Designing a minibinder against a DUF4325 domain-containing protein

A site that mixes oily side chains with charged and polar ones poses a chemical problem: a binder must cover the hydrophobic surface while finding partners for the polar groups it takes away from water. The target here, a DUF4325 domain-containing protein from Nitrospinota, presented such a site, with leucines and a phenylalanine among acids, bases and exposed backbone. All structures and binding outcomes below came from a prediction model, and none was measured in an experiment.

Target sequence: MKIKLAEVIGEQLASIDDGKKLFDLLMPVMKEKQNAVLDLSGVKTLLTPFLHGGIGPLFDFYDKGMIMARLSIANASAEQLKKINEYIDNTDRRDTQSTHREIMEDLFDEDDLNDLGM

Starting binder sequence: SKLDEMMERTAEYLKENGISDEEIESFLAFAQQILKQFPNEKQQIKFFAENFADILADYKELQAQ

Computed backbone of the complex, before any changes:
């Protein structure tokens, strides 16, 4: 299934709500063990809230290996491709090797981290 | 609030890493605009904390445009 993000969602991929539109398209593909191609042609802005809404929730059901096997990126700039790959790597590794844990320990004490469920 | 504490600690962290007060203020304003998309403070804190490096990269990308 080829998804032309700029045509189906928009050129400014910056919001969680726009991300949810992508998630709704991807979830059936993942459930049916099929492949999706994300076509970045015409995309001018690609921000983390969009990836959080669209790709992040897939990790509730599938690991990185499955997501990477089913999801291909087409017509992305080097920076866009790097951002998507780094988002997936960071989200997959959040609990074990994440630099986010070290930043969290600098920003929050143990009680605050427990309250956040982290 | 816990969000205010997080923003203050983030500002201190960035200052210790040599970021100017002006740049820190600009970045935190950007981050707060993103966080408005979340329905409550707990989710705002969790998202910011878990995605700090990515949010900073988003900020730098938009500053370069």
């Amino acid at each position: 299934m080829k998804i032309k993000l700029a045509e189906v969602i928009g050129e400014q991929l910056a919001s969680i709500d726009d991300g949810k539109k992508l998630f709704d398209l991807l979830m059936p593909v993942m459930k049916e063990k099929q492949n999706a191609v994300l076509d970045l042609s015409g995309v001018k802005t690609l921000l983390t809230p969009f990836l959080h809404g669209g790709i992040g929730p897939l990790f509730d059901f599938y690991d990185k290996g499955m997501i990477m096997a089913r999801l291909s990126i087409a017509n992305a700039s080097a920076e866009q491709l790097k951002k998507i790959n780094e988002y997936i790597d960071n989200t997959d590794r959040r609990d074990t090797q994440s630099t986010h844990r070290e930043i969290m320990e600098d920003l929050f004490d143990e009680d605050d981290l427990n309250d956040l469920g982290m | 609030s816990k969000l205010d504490e997080m923003m203050e600690r983030t500002a201190e962290y960035l200052k210790e890493n040599g970021i100017s007060d002006e740049e820190i203020e600009s970045f935190l304003a950007f981050a707060q605009q993103i966080l408005k998309q979340f329905p409550n403070e707990k989710q705002q804190i969790k998202f910011f904390a878990e995605n700090f490096a990515d949010i900073l990269a988003d900020y730098k990308e938009l500053q370069a445009q």

The binder had 65 residues in three helices, with the third supplying most of the contacts. Each candidate was made by mutating the best design so far and was compared with it.

The first candidate had arginine in place of Glu5 and tyrosine in place of Phe47. It was inferior by the score. Phe47, in the third helix, had rested against the target's Thr48 and His52, whereas tyrosine reached only His52, and the binder's Asn51 also left Thr48. Arg5, in the first helix, only grazed the target's Asp109. The added hydroxyl may have disturbed a close fit, although the two mutations were not separated.

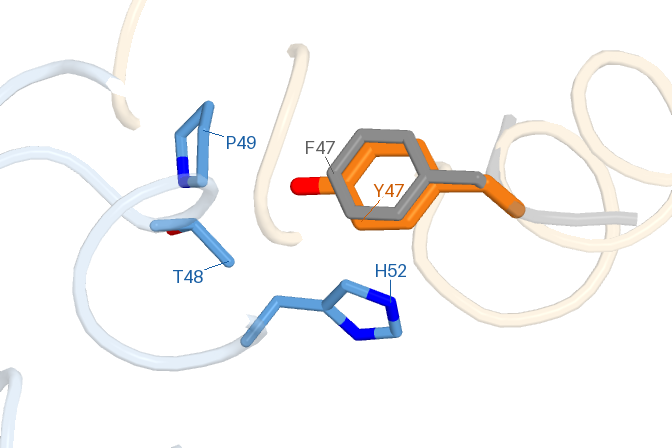
Tyrosine (orange) in place of Phe47 (gray), with the target's Thr48, Pro49 and His52 in blue. These views use one predicted model apiece and draw its polar contacts as dashes; only those that persist from model to model count as bonds in the text.

With methionine in place of Phe38, computed binding went down. This residue sat in the loop before the third helix, where its ring lay against the target's Ile16 and His52. Methionine kept only Ile16. Both side chains are hydrophobic, so the result suggested that a broad ring spanned these two partners better than a flexible chain could.

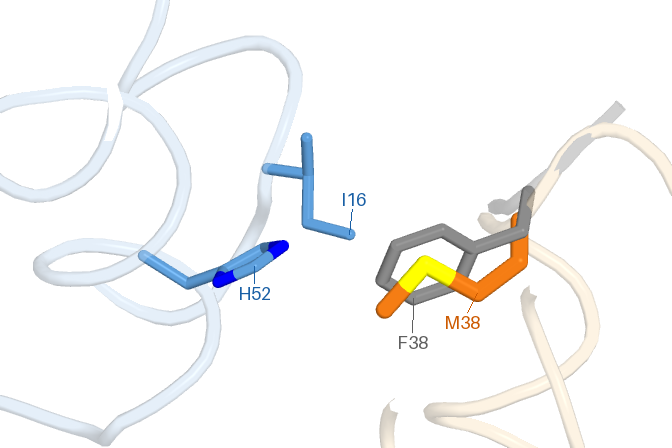
Methionine in place of Phe38, beside the target's Ile16 and His52.

Lysine in place of Tyr13, together with tryptophan in place of Lys42, gave a design expected to be a weaker binder. Tyr13, in the first helix, had no steady contact, and lysine there reached the target's Leu107 and Phe108. In the third helix, however, Lys42 had lain against the target's Leu116, which tryptophan hardly touched. That loss may have outweighed the gain, but either mutation could have been responsible.

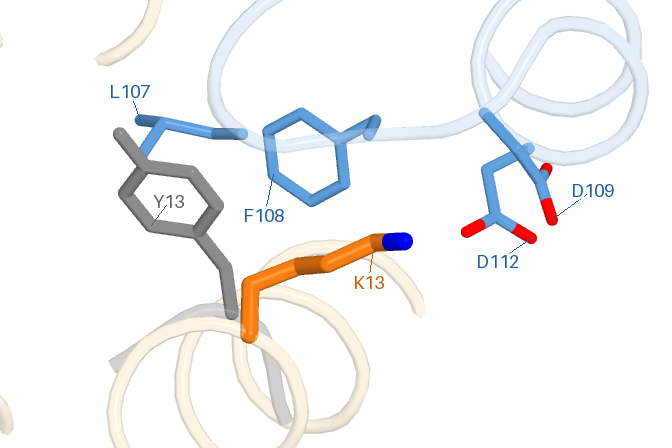
Lysine in place of Tyr13 near the target's Leu107, Phe108, Asp109 and Asp112, with the old binder laid onto the new pose.

Proline in place of Asp58 sent computed binding down sharply. Asp58, in the third helix, had packed against the target's Leu47 and Thr48, hydrogen bonded to both the backbone and the side chain of Thr48, and formed a salt bridge with the target's Lys83. The variant could not be placed on the target with confidence. Proline has no carboxylate and tends to break helices, and both properties probably mattered.

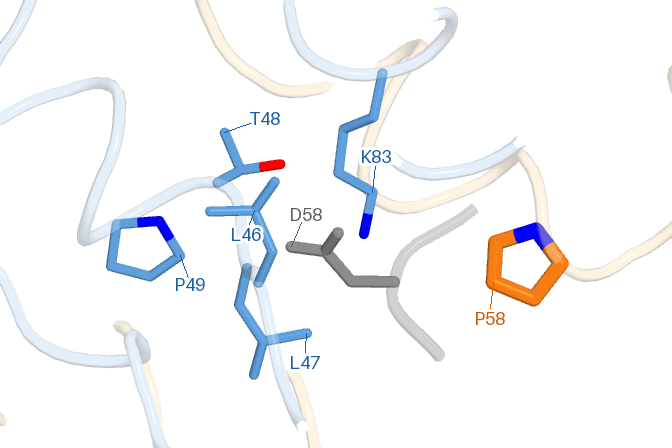
Proline in place of Asp58, laid onto the earlier design's pose beside the target's Leu47, Thr48 and Lys83.

The next candidate carried glutamate in place of Lys2 and phenylalanine in place of Leu62, and was expected to bind more weakly. Reversing the charge at the start of the first helix removed a salt bridge to the target's Asp112. Near the end of the third helix, phenylalanine lost the contact that leucine had made with the target's Leu47. The whole binder shifted, and its Lys42 and Ile45 left their partners, so the cost could not be assigned to one mutation.

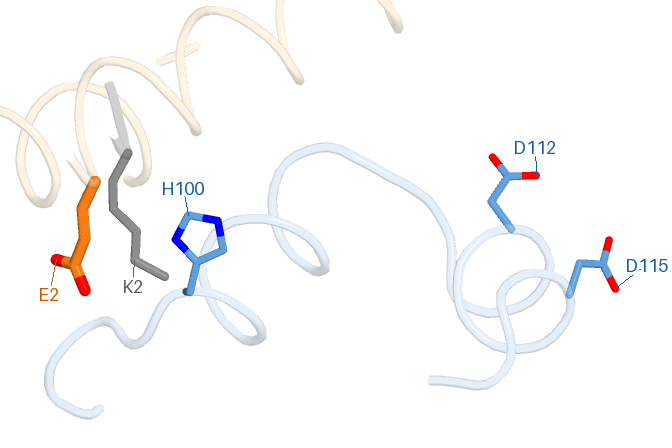
Glutamate in place of Lys2, with the target's His100, Asp112 and Asp115.

Glutamate in place of Asp58 was far inferior by the score. It kept every contact of the aspartate, so the local interactions did not explain the drop. Elsewhere, the binder's Gln37, Lys42 and Ile45 lost the target's Ser15, Leu116 and Phe108, respectively, and the binder's Glu61 came close to a like charge, the target's Glu79. One extra methylene may have preserved the hydrogen bonds only by displacing the rest of the interface.

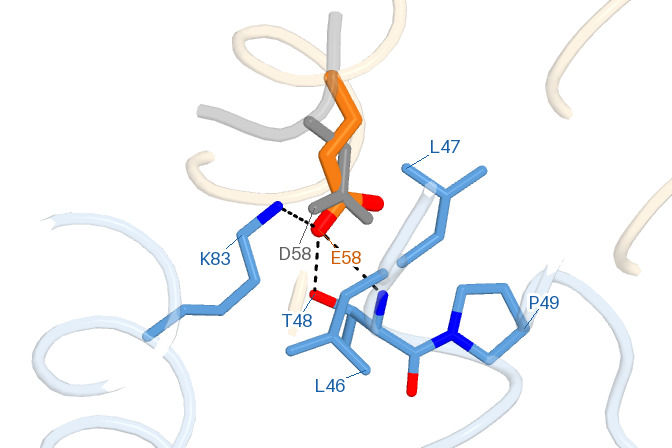
Glutamate in place of Asp58, beside the target's Leu47, Thr48 and Lys83.

Methionine in place of Glu50 left computed binding about level. This third-helix residue gave up its salt bridge with the target's Arg94, but still packed against that arginine and also reached the target's Met118. The binder's Leu62 lost the target's Leu47. Hydrophobic contact apparently made up for the missing charge pair, and the starting design remained the best so far.

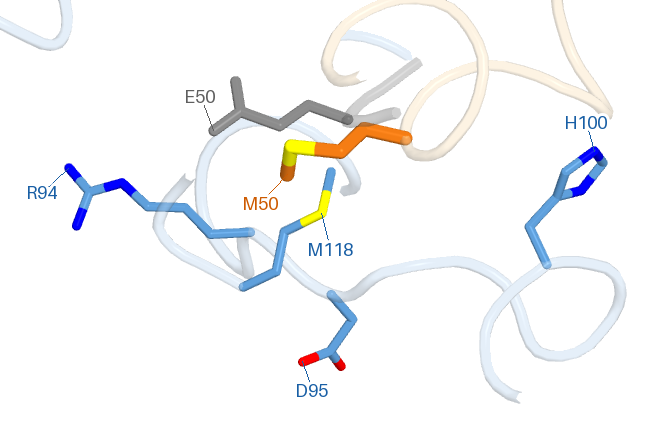
Methionine in place of Glu50, near the target's Arg94 and Met118.

Valine in place of Ala49 and valine in place of Leu62 came next, and computed binding went up. Ala49, in the third helix, had touched only the target's Met104. Valine also packed against the target's His100 and Ile103, and its backbone hydrogen bonded to His100. Val62 kept the contact with the target's Leu47, while the binder's Lys42 gained salt bridges to the target's Asp112 and Asp115. Fuller packing at position 49 was a plausible cause, though it was not tested alone. Both mutations were carried forward.

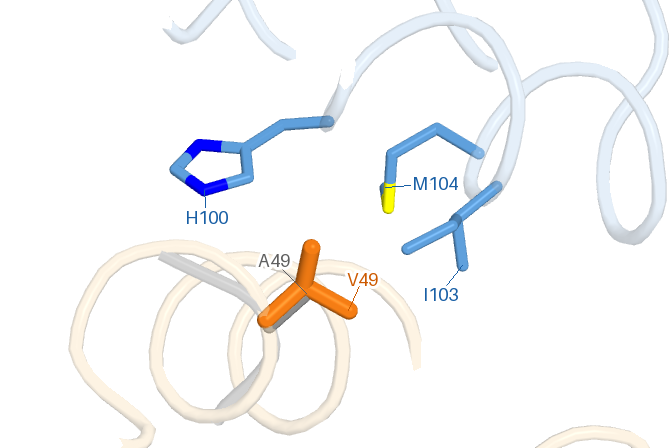
Valine in place of Ala49 among the target's His100, Ile103 and Met104, with the old binder laid onto the new pose.

A candidate with lysine in place of Glu5 and tyrosine in place of Ile34 was expected to be a much weaker binder. Position 5 brushed the target's Leu107 before and after. Tyr34, in the second helix, still met the target's Pro49, but the binder's Phe47 and Asn51 both lost the target's Thr48, and its Gln37 lost the target's Ser15. The larger ring may have wedged the surfaces apart, although a role for the lysine could not be excluded.

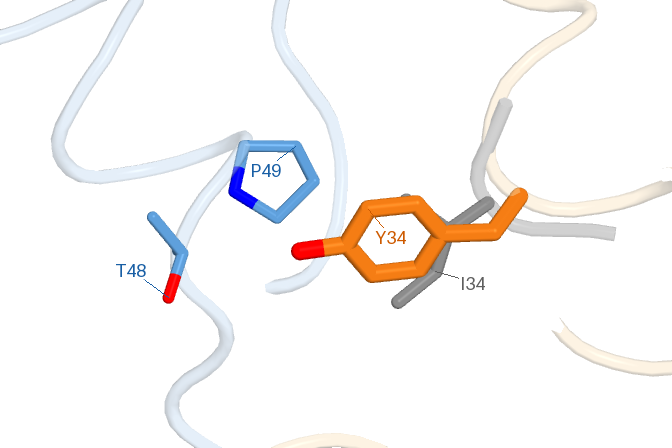
Tyrosine in place of Ile34, beside the target's Thr48 and Pro49.

Glutamine in place of Glu61 proved superior by the score. Late in the third helix, glutamate had made a hydrogen bond to the backbone of the target's Leu46 and a salt bridge with the target's Lys83. Glutamine kept only the hydrogen bond. Meanwhile the binder's Asp54 gained hydrogen bonds to the target's Thr48 and Lys83 through its backbone, and another to the target's Asn90. Removing one charge from an acidic stretch may have let the helix settle more closely. This became the best design so far.

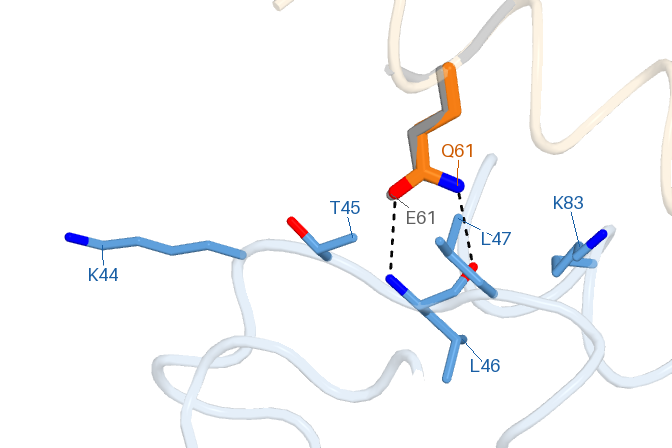
Glutamine in place of Glu61, near the target's Leu46 and Lys83.

Computed binding hardly moved with histidine in place of Asn51. In the middle of the third helix, asparagine had touched the target's Thr48 and hydrogen bonded to its Arg94. Histidine kept Thr48 and added the target's Tyr87, Asn90 and Thr91, but the hydrogen bond disappeared, as did the salt bridge from the binder's Glu50 to Arg94. Wider packing seemed to offset the polar losses, and the mutation was not kept.

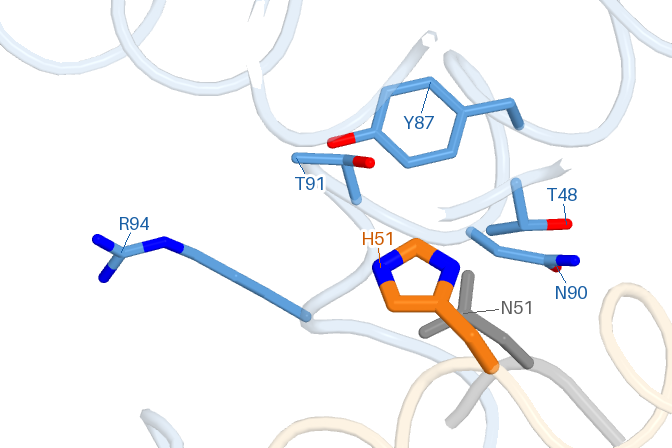
Histidine in place of Asn51, among the target's Thr48, Tyr87, Asn90, Thr91 and Arg94.

Leucine in place of Met6, with arginine in place of Lys42, was about equal by the score. Leu6, in the first helix, packed against the target's Leu107, which methionine had only skimmed. Arg42 retained lysine's packing on the target's Phe108, Asp112 and Leu116 and its salt bridge to Asp112, but lost the one to Asp115. Either long, positive side chain appeared acceptable here. Neither mutation was retained.

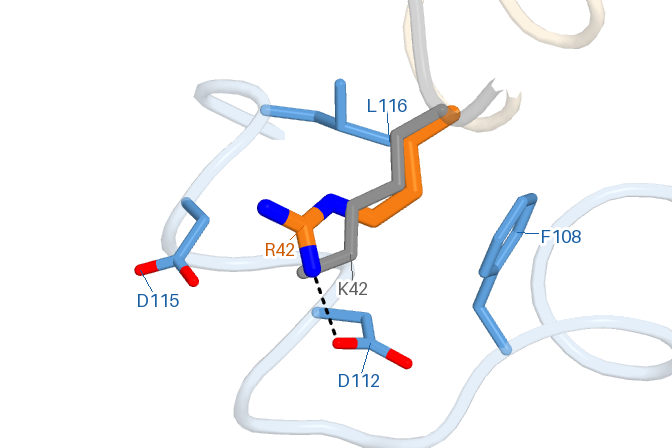
Arginine in place of Lys42, with the target's Phe108, Asp112, Asp115 and Leu116.

With phenylalanine in place of Glu5 and tryptophan in place of Gln37, computed binding fell steeply. Phe5 found no steady partner. Gln37, in the second helix, had packed against the target's Ser15 and Ile16 and hydrogen bonded to the Ile16 backbone, whereas tryptophan retained only Ser15. Losing that well-placed amide was the likelier cause, though the pairing left this unproven.

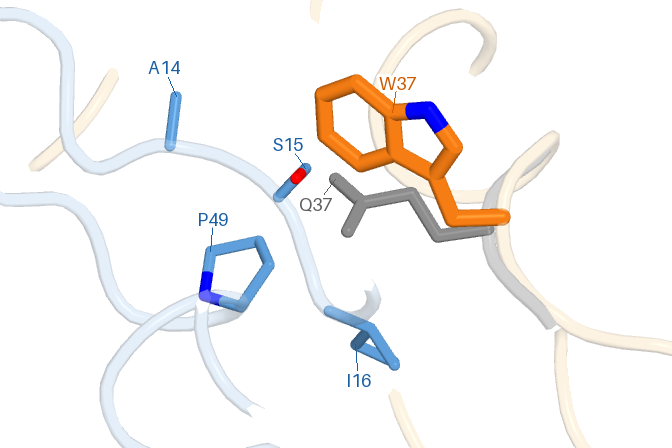
Tryptophan in place of Gln37 near the target's Ser15 and Ile16, with the old binder laid onto the new pose.

Arginine in place of Gln61 yielded what was expected to be a far weaker binder. It formed a salt bridge with the target's Glu79 but gave up the hydrogen bond to the target's Leu46 backbone. The binder's Val62 also lost the target's Leu47, and its Gln65 lost a hydrogen bond to the target's Lys44 backbone. The new charge pair seemingly drew the end of the helix away from the target loop that both glutamate and glutamine had held.

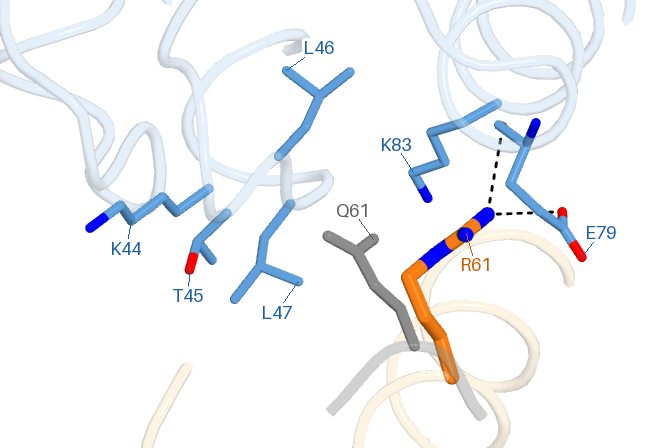
Arginine in place of Gln61, with the target's Lys44, Leu46, Leu47 and Glu79.

Combining leucine in place of Met6 with histidine in place of Asn51 left computed binding essentially unchanged. Leu6 again packed on the target's Leu107, and His51 again spread over the target's Thr48, Tyr87, Asn90 and Thr91, while positions 50 and 51 lost their polar bonds to the target's Arg94. The added packing brought no net benefit, and the pair was dropped.

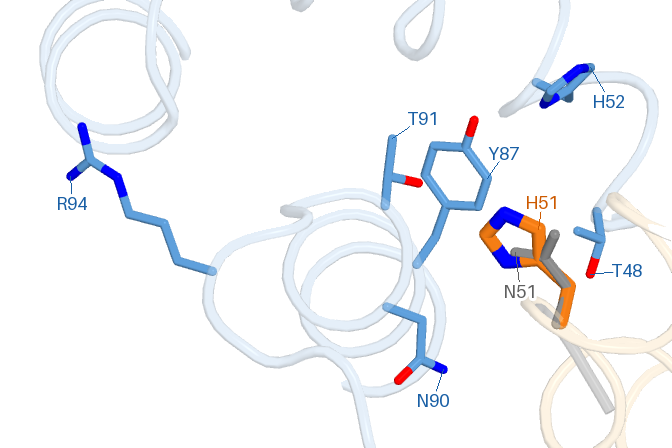
Histidine in place of Asn51, with the target's Thr48, Tyr87, Asn90, Thr91 and Arg94.

Arginine in place of Lys2, alongside tyrosine in place of Phe47, was inferior by the score. Arg2 traded lysine's contacts with the target's Leu107 backbone and Phe108 for a salt bridge to the target's Asp112. Tyr47 kept the target's His52 but lost its Thr48 and Pro49, and the binder's Asn51 and Asp54 lost contacts with Thr48 too. The resemblance to the first candidate pointed toward tyrosine, although it was never tried alone.

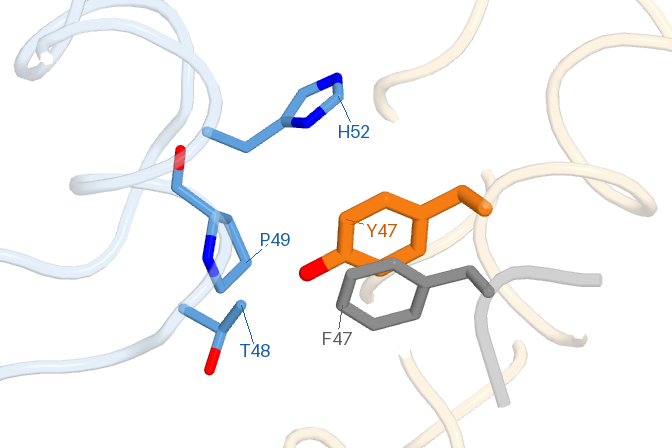
Tyrosine in place of Phe47, beside the target's Thr48, Pro49 and His52.

The best design overall therefore had valine in place of Ala49, glutamine in place of Glu61 and valine in place of Leu62. It was far superior to the start by the score, and its interface was predicted with confidence.

Final binder sequence: SKLDEMMERTAEYLKENGISDEEIESFLAFAQQILKQFPNEKQQIKFFVENFADILADYKQVQAQ

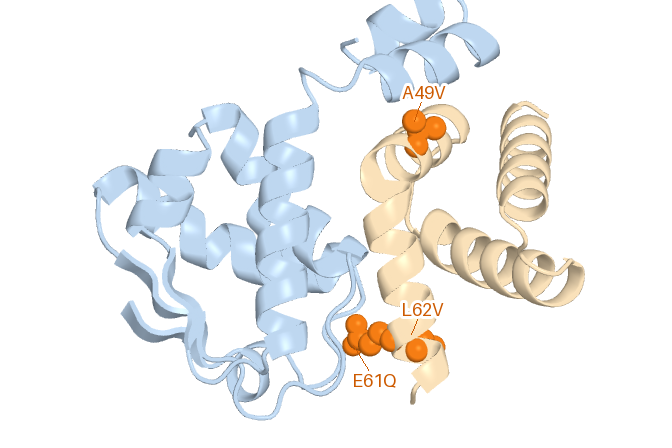
The final complex, with the target pale blue, the binder pale orange and the side chains that differ from the start as orange spheres.

The predictions favored a binder that held the target's Leu46 to Pro49 closely. This called for a short acid, Asp58, against the target's Thr48 and Lys83, and a neutral amide, Gln61, at the target's Leu46 backbone, with the binder's Asp54 adding hydrogen bonds and its Val62 covering the target's Leu47. Around the target's Ile16, Pro49 and His52, they favored an aromatic ring at binder position 38 and, less certainly, Ile34, Gln37 and Phe47. On the other side, the best design used a small branched residue, Val49, against the target's His100, Ile103 and Met104, and a long positive one, Lys42, beside the target's Asp112 and Asp115. Binder positions 6, 50 and 51 tolerated the alternatives tried.

The predictions argued against glutamate or proline at binder position 58, arginine at 61 and methionine at 38. On the evidence of paired mutations only, they also disfavored tyrosine at 34 or 47, tryptophan at 37 or 42, and phenylalanine at 62. Throughout, a new salt bridge or a larger side chain did not raise computed binding when it came at the expense of the fit around the target's Leu47 and Thr48.